Design review of a minibinder against Candida glabrata SSU72

The target is the RNA polymerase II subunit A C-terminal domain phosphatase SSU72 from Candida glabrata.

Target sequence: MDQKQALKFCTVCASNNNRSMESHRILQEAGYEVSSYGTGSAVRLPGLSFDKPNVYPFGTPYNDIYNDLLSQSAERYKANGLLQMLDRNRRLKKAPEKWQEGTKTFDFVFTCEERCFDAVCEDLMNRGGRLNKIVHVINIDIRDDNENAKIGGRAILELANMLNEKVSECEQNDTLFEDCILDILTKWQEAHPQLPCLYAPSYY

Starting binder sequence: PREEEIAQVIVMKFKYEGEVYIFEIYKYKDGTFSGELFRAIDDPSGPDGYIKELLLTADLSEADVKRLKEIAPDHNLLFREILKFA

The predicted pose of the binder on its target:
Amino acid sequence: MDQKQALKFCTVCASNNNRSMESHRILQEAGYEVSSYGTGSAVRLPGLSFDKPNVYPFGTPYNDIYNDLLSQSAERYKANGLLQMLDRNRRLKKAPEKWQEGTKTFDFVFTCEERCFDAVCEDLMNRGGRLNKIVHVINIDIRDDNENAKIGGRAILELANMLNEKVSECEQNDTLFEDCILDILTKWQEAHPQLPCLYAPSYY
Amino acid sequence: PREEEIAQVIVMKFKYEGEVYIFEIYKYKDGTFSGELFRAIDDPSGPDGYIKELLLTADLSEADVKRLKEIAPDHNLLFREILKFA
């Protein structure tokens, strides 16, 4: 029972604003231990024109980003949903965090596009695997808009529930969870054919 | 790979003697497996700053996949075991 609640989940997108944060919210509300990160070089948000995005260093508090956008145009950033997104984010944690700078280890990492998947896998490879501790990196392609972040986050929760249940079952039956994960992913993928999935068994 | 028959893709990225390799394992809907080994070559024109050069293809058993997953932390052993499928 208590060991099920010890699983460490992680969600990852480019800027740690939308897809990783909606998934973070959903998993956290379900009672899971969740962290989230971005793999990009900076935190990027749409601006008032196509060619003038809002760019912040990772570590800039969501509250500061919120107030900056509010000061630029409350009307425009309410209308496009960015203020609402940042309000959700600042209630979950202080600031967007960069994956490559993180020191925590996880059991499962969900990435939201192939670039994030590749960046996480490359970073783990470069760490050298010295702990010999498996981490299951799972990519689920989720478009970066409000509706698809919600759809993807719910699908991730379904997968997290299946993974958590199987880990508990394997512990009770003295079987290896690692032997079961491909069948779980296959079953999940059949239920979500519109959300392509990649899997990398990786090591700390 | 038999793309329309793929149920799952497993990706193993590792280093051997200064080069980066990617081994992709395809699990098919009928329960069979195949694998492809690539060398990742730095290329700014590539989608993520590299391109993949195909080095080998192989049919794999479920036991092969299980063993490759178990040895994956040892990059030298992983590379040598993958090459045995050539």

Every structure and every effect on binding described here is a computational prediction, not a measurement.

Round 1 makes V9W and D48E in the binder. V9, on the first strand, rests on target L198 and pairs backbones with target Y199, while loop residue D48 lies near the like-charged target D118. Looking at this pair, the predicted binding verdict is unfavorable. W9 gains no new partner, E48 presses against target R115 and D118, and binder K13 loses its salt bridge to target E122. Crowding two acids together may hurt, though the tryptophan could share the blame.

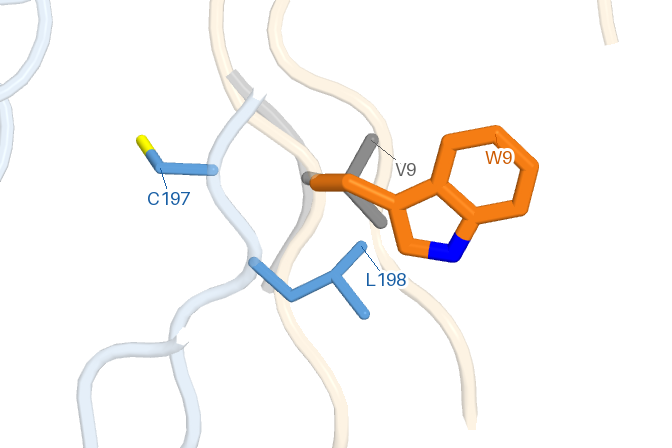
V9W beside target C197 and L198, with the old side chain gray, the new one orange and target residues blue. Each close-up shows one of several predicted models, with close polar atoms joined by dashes; the discussion ignores those that don't recur across predictions.

Round 2 tries I10T, replacing a first-strand isoleucine that touches target L182, Y199 and P201. Relative to the incumbent, still the starting design, I10T is predicted to be detrimental to binding. T10 no longer reaches target L182, and binder K13 loses its salt bridge to target D118. The smaller, more polar side chain probably covers this hydrophobic patch less well.

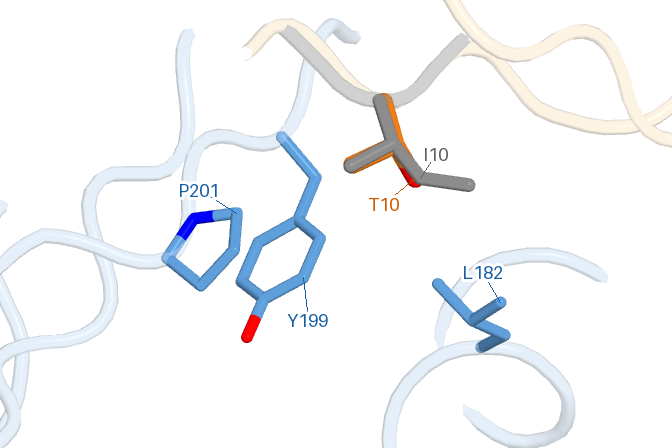
I10T with target L182, Y199 and P201.

Round 3 combines V9T, I10T and P73N. The strand residues sit against target L182, L198, Y199 and P201, and loop residue P73 meets target Y203. Here's the takeaway: predicted binding improves, and this becomes the incumbent. T9 keeps the valine's contacts, and T10 again gives up target L182. N73 stays against target Y203 and adds hydrogen bonds to target N132 and the G129 backbone. These bonds, which a proline side chain cannot make, plausibly outweigh the cost of I10T, but V9T may also contribute.

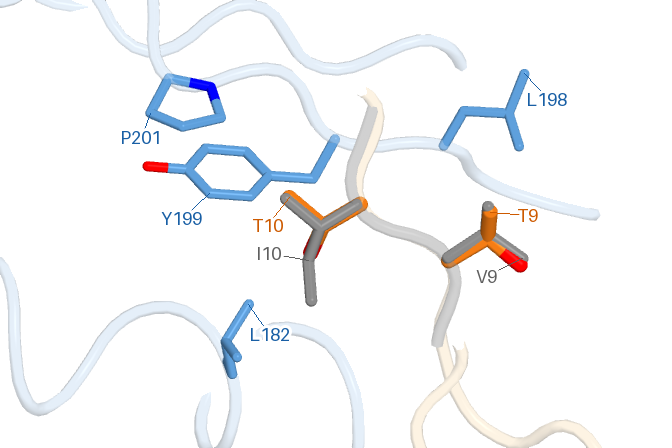
I10T and V9T with target L182, L198, Y199 and P201.

Round 4 makes T9V, K13P and N73P. T9 pairs with the target strand, first-strand K13 forms salt bridges to target D118 and E122, and N73 bonds to target G129 and N132. For these changes, the computed verdict is strongly unfavorable, and the binder can no longer be placed reliably. Two changes merely restore starting residues, so suspicion falls on K13P. Proline removes both the charge and a backbone hydrogen bond donor, and tends to distort strands.

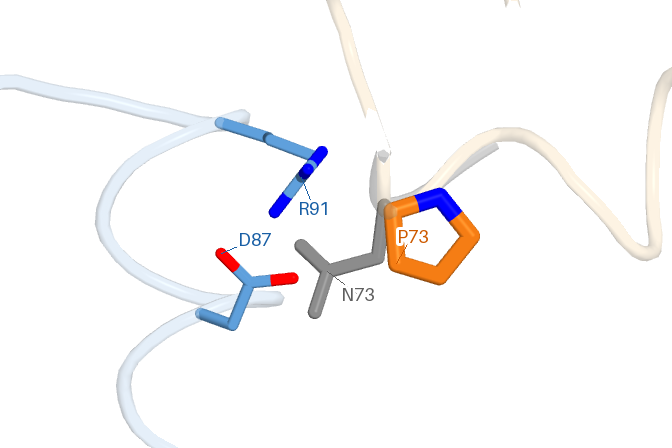
N73P, with the old binder laid onto the new pose and target D87 and R91 drawn.

Round 5 tests H75Y in the second helix, where the histidine only grazes target M125. The change is expected to be slightly beneficial for binding, and it is carried forward. Y75 settles against that methionine, suggesting that the larger ring better reaches its nonpolar side chain. Binder K27 loses a hydrogen bond to target T186.

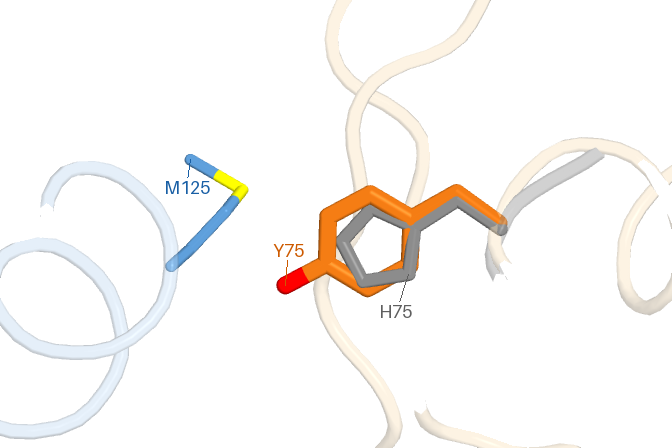
H75Y next to target M125.

Round 6 introduces T9F and T10F, where the threonines contact target L198, Y199 and P201. The takeaway is that modelled binding deteriorates sharply. No dependable arrangement of the complex emerges, so there are no new contacts to interpret. Adjacent bulky rings may keep the binder strand from approaching its partner closely enough to pair.

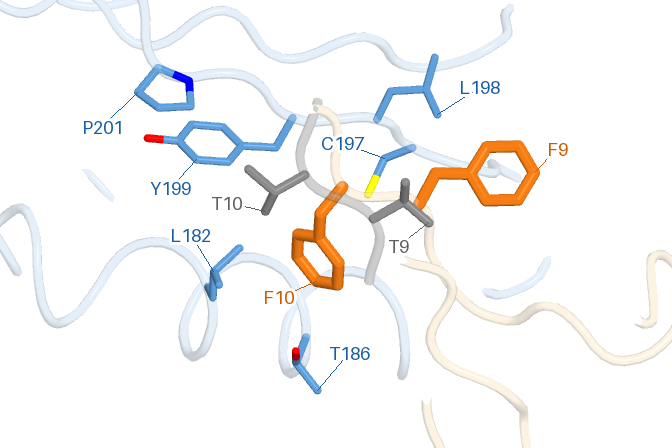
T9F and T10F with target L182, T186, C197, L198, Y199 and P201.

Round 7 makes K13M, K15L and K69I. K13 bridges to target D118 and E122, and K15, on the same strand, touches target M125 and hydrogen bonds to N126. K69, in the first helix, bonds to the backbone of target E178. Looking at all three, the predicted verdict is unfavorable. I69 gains target L182 and P201, but those polar links all disappear, as does the bond from binder Y50 to target D118. Leaving the target's acids without partners probably costs more than the new packing returns.

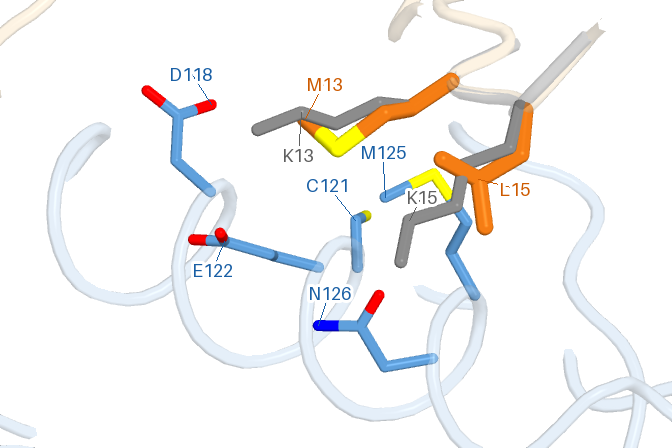
K13M and K15L with target D118, C121, E122, M125 and N126.

Round 8 pairs T10V with K13Y. T10 lies on target Y199 and P201, and K13 engages target D118, E122 and M125. Against the incumbent, the pair is predicted to be neutral for binding and is not kept. V10 reaches target L182, while Y13 touches target C121 and hydrogen bonds to D118 in place of binder Y50. Better hydrophobic coverage may balance the lost salt bridges.

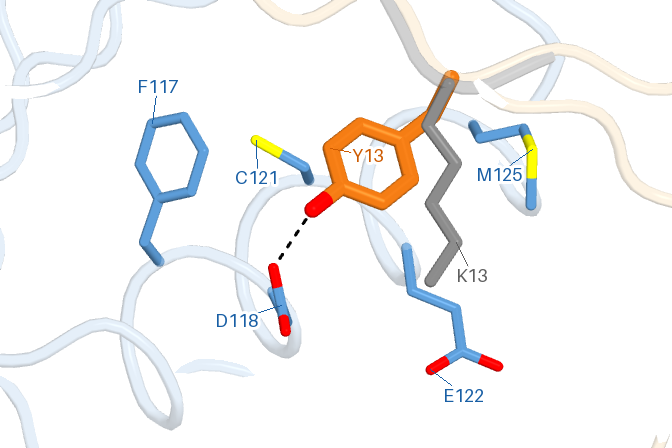
K13Y with target F117, D118, C121, E122 and M125.

Round 9 tries M12F and K69L. First-strand M12 leans on target P201, and K69 bonds to the target E178 backbone. Here the takeaway is that computed binding holds steady, so the incumbent stays. F12 keeps the methionine's contact, and L69 trades the hydrogen bond for target L182 and P201. Losses elsewhere, including the salt bridge from binder K66 to target D179, may cancel any gain.

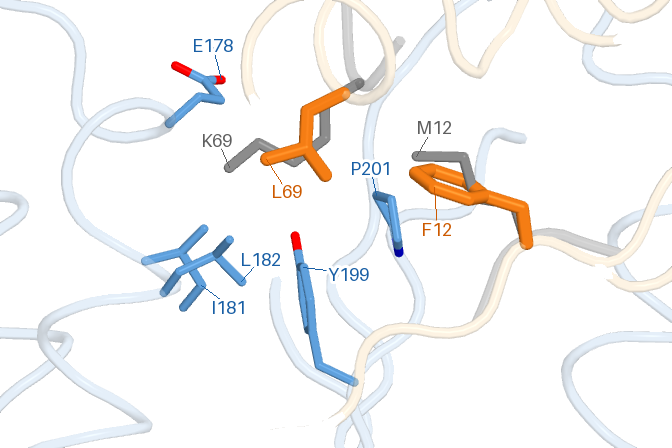
K69L and M12F with target E178, I181, L182, Y199 and P201.

Round 10 makes M12L alone, at the methionine touching target P201. For this change, the predicted binding verdict is slightly unfavorable. L12 meets the same proline, and binder E70 comes near the like-charged target D179. The contacts offer no clear explanation.

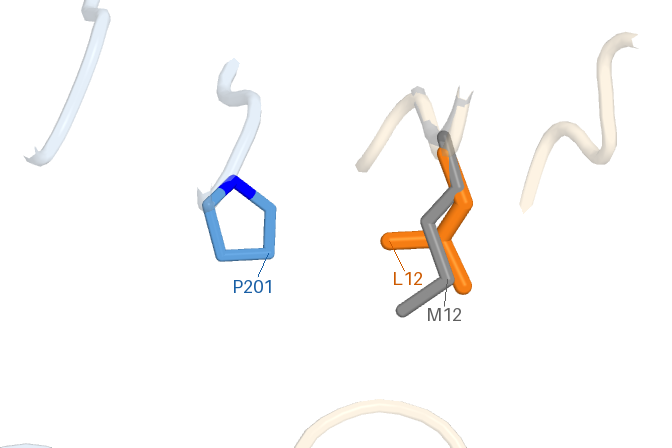
M12L beside target P201.

Round 11 tests K15N, where the lysine touches target M125 and bonds to target N126. The change is expected to be neutral for binding and is not adopted. N15 keeps the methionine contact without the hydrogen bond, which suggests that this bond contributes little.

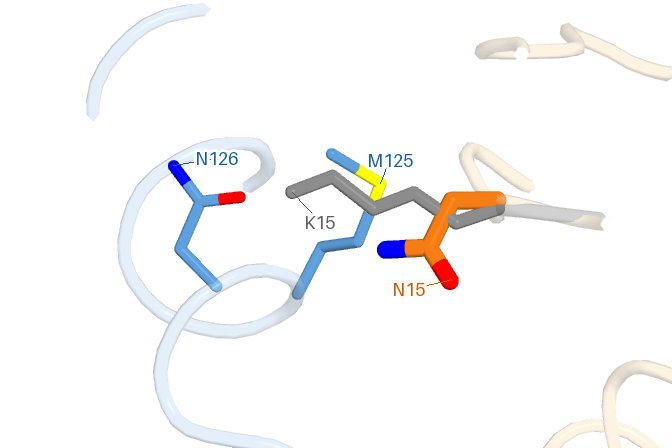
K15N with target M125 and N126.

Round 12 combines Q8L and K69L. First-strand Q8 only brushes target L182, L185, T186 and Y199, and K69 bonds to the target E178 backbone. Here's the takeaway: predicted binding improves slightly, and both changes join the incumbent. L8 lies against target L182 and L185, and L69 against target L182 and P201. The leucines appear to cover one hydrophobic patch together. K69L was neutral alongside M12F, which hints at a role for Q8L without isolating it.

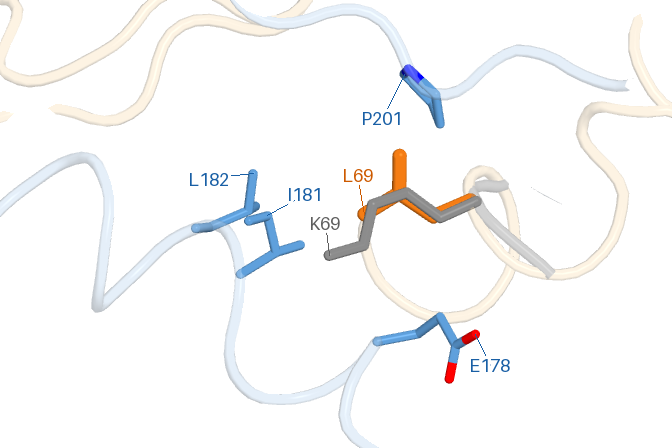
K69L with target E178, I181, L182 and P201.

Round 13 makes K13F, D48R and Y50S, all around target D118. K13 forms salt bridges to it and to target E122, D48 touches it despite their like charge, and fourth-strand Y50 hydrogen bonds to it. Taken together, the modelled verdict is neutral, and none is kept. F13 meets target F117 and C121, S50 makes no lasting contact, and R48 touches target E114 and R115 while bridging to D118. It seems this acid can take its positive partner from another position.

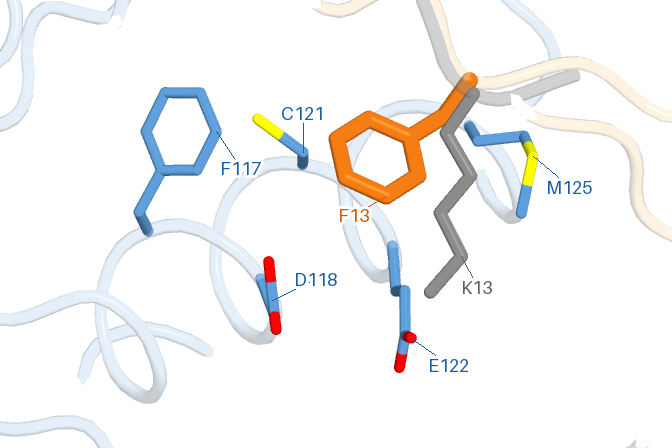
K13F with target F117, D118, C121, E122 and M125.

Round 14 tries L8I, M12F and D42P. L8 touches target L182 and L185, M12 touches target P201, and third-strand D42 has no consistent partner. Relative to the incumbent, the set is predicted to be neutral for binding and is dropped. I8 shifts to target L185, T186 and C197, F12 keeps the proline contact, and P42 stays unengaged. Binder A7 and T9 gain backbone bonds to target C197, perhaps offset by lost links from binder K27 to target D183 and from binder N73 to target G129.

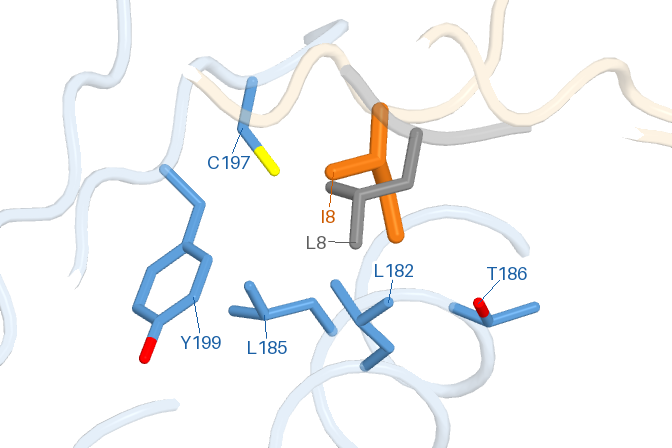
L8I with target L182, L185, T186, C197 and Y199.

Round 15 makes K15T and N73Y. K15 contacts target M125 and N126, while N73 bonds to target G129 and N132 and rests on Y203. The takeaway is that computed binding deteriorates slightly. Both new residues keep the packing but lose the hydrogen bonds. Since losing the bond from position 15 was tolerated in round 11, position 73 is the likelier cause.

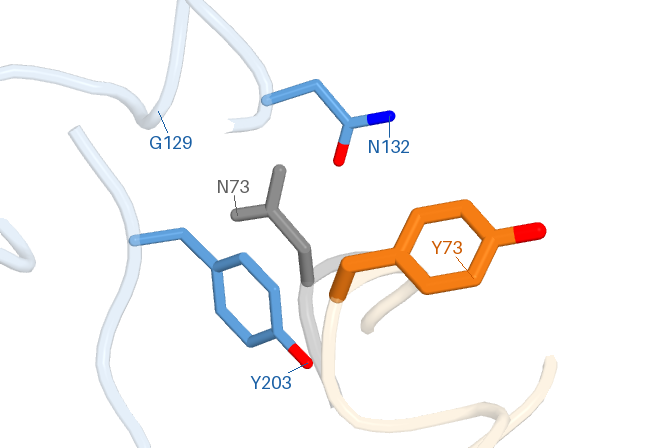
N73Y with target G129, N132 and Y203.

Round 16 introduces L8W, M12L and L69W, at residues that together cover target L182, L185 and P201. Looking at this set, the predicted binding verdict is unfavorable. W8 also reaches target Q189, C197 and Y199, and W69 adds target I181 and Y199, but binder K27 and K66 lose their salt bridges. The large rings may shift the binder's seating, and M12L already carries a slight penalty alone.

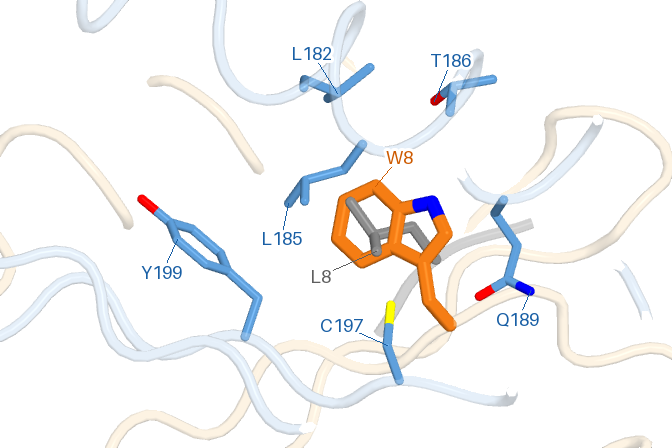
L8W with target L182, L185, T186, Q189, C197 and Y199.

The best design overall is the incumbent from round 12, carrying Q8L, V9T, I10T, K69L, P73N and H75Y. It is predicted to bind far better than the start, with a confidently modelled interface.

Final binder sequence: PREEEIALTTVMKFKYEGEVYIFEIYKYKDGTFSGELFRAIDDPSGPDGYIKELLLTADLSEADVKRLLEIANDYNLLFREILKFA

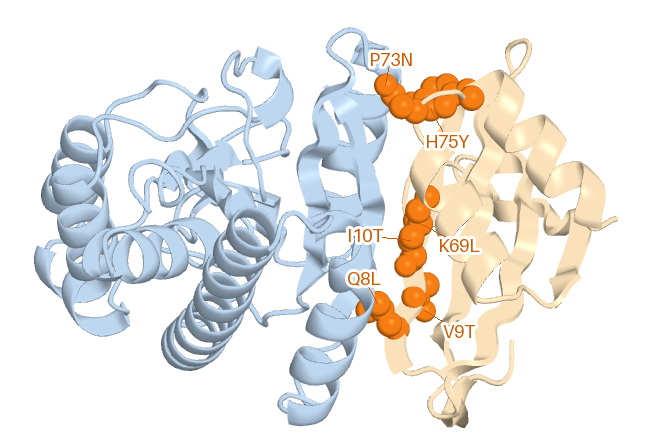
The whole final complex, with the target pale blue, the binder pale orange and side chains that differ from the start as orange spheres.

Against this target, the predictions favor a binder strand that pairs with target Y199 through positions 9 and 11, with compact, beta-branched side chains from 9 to 11. Around it, they favor leucines at 8 and 69 over target L182, L185 and P201, methionine at 12 beside that proline, and tyrosine at 75 against target M125. Asparagine at 73 supplies hydrogen bonds to target G129 and N132. Of the retained changes, only H75Y shows a predicted benefit in isolation.

The predictions also favor positive partners for the target's acids: binder K13 for target D118 and E122, binder K27 for target D183, and binder K66 for target D179. An aromatic at 13 is tolerated in combinations that leave target D118 a polar partner, and position 15 accepts asparagine. They argue against leucine at 12, I10T on its own, and combinations that put proline at 13, place large rings at 8 to 10 or 69, or strip several polar links at once.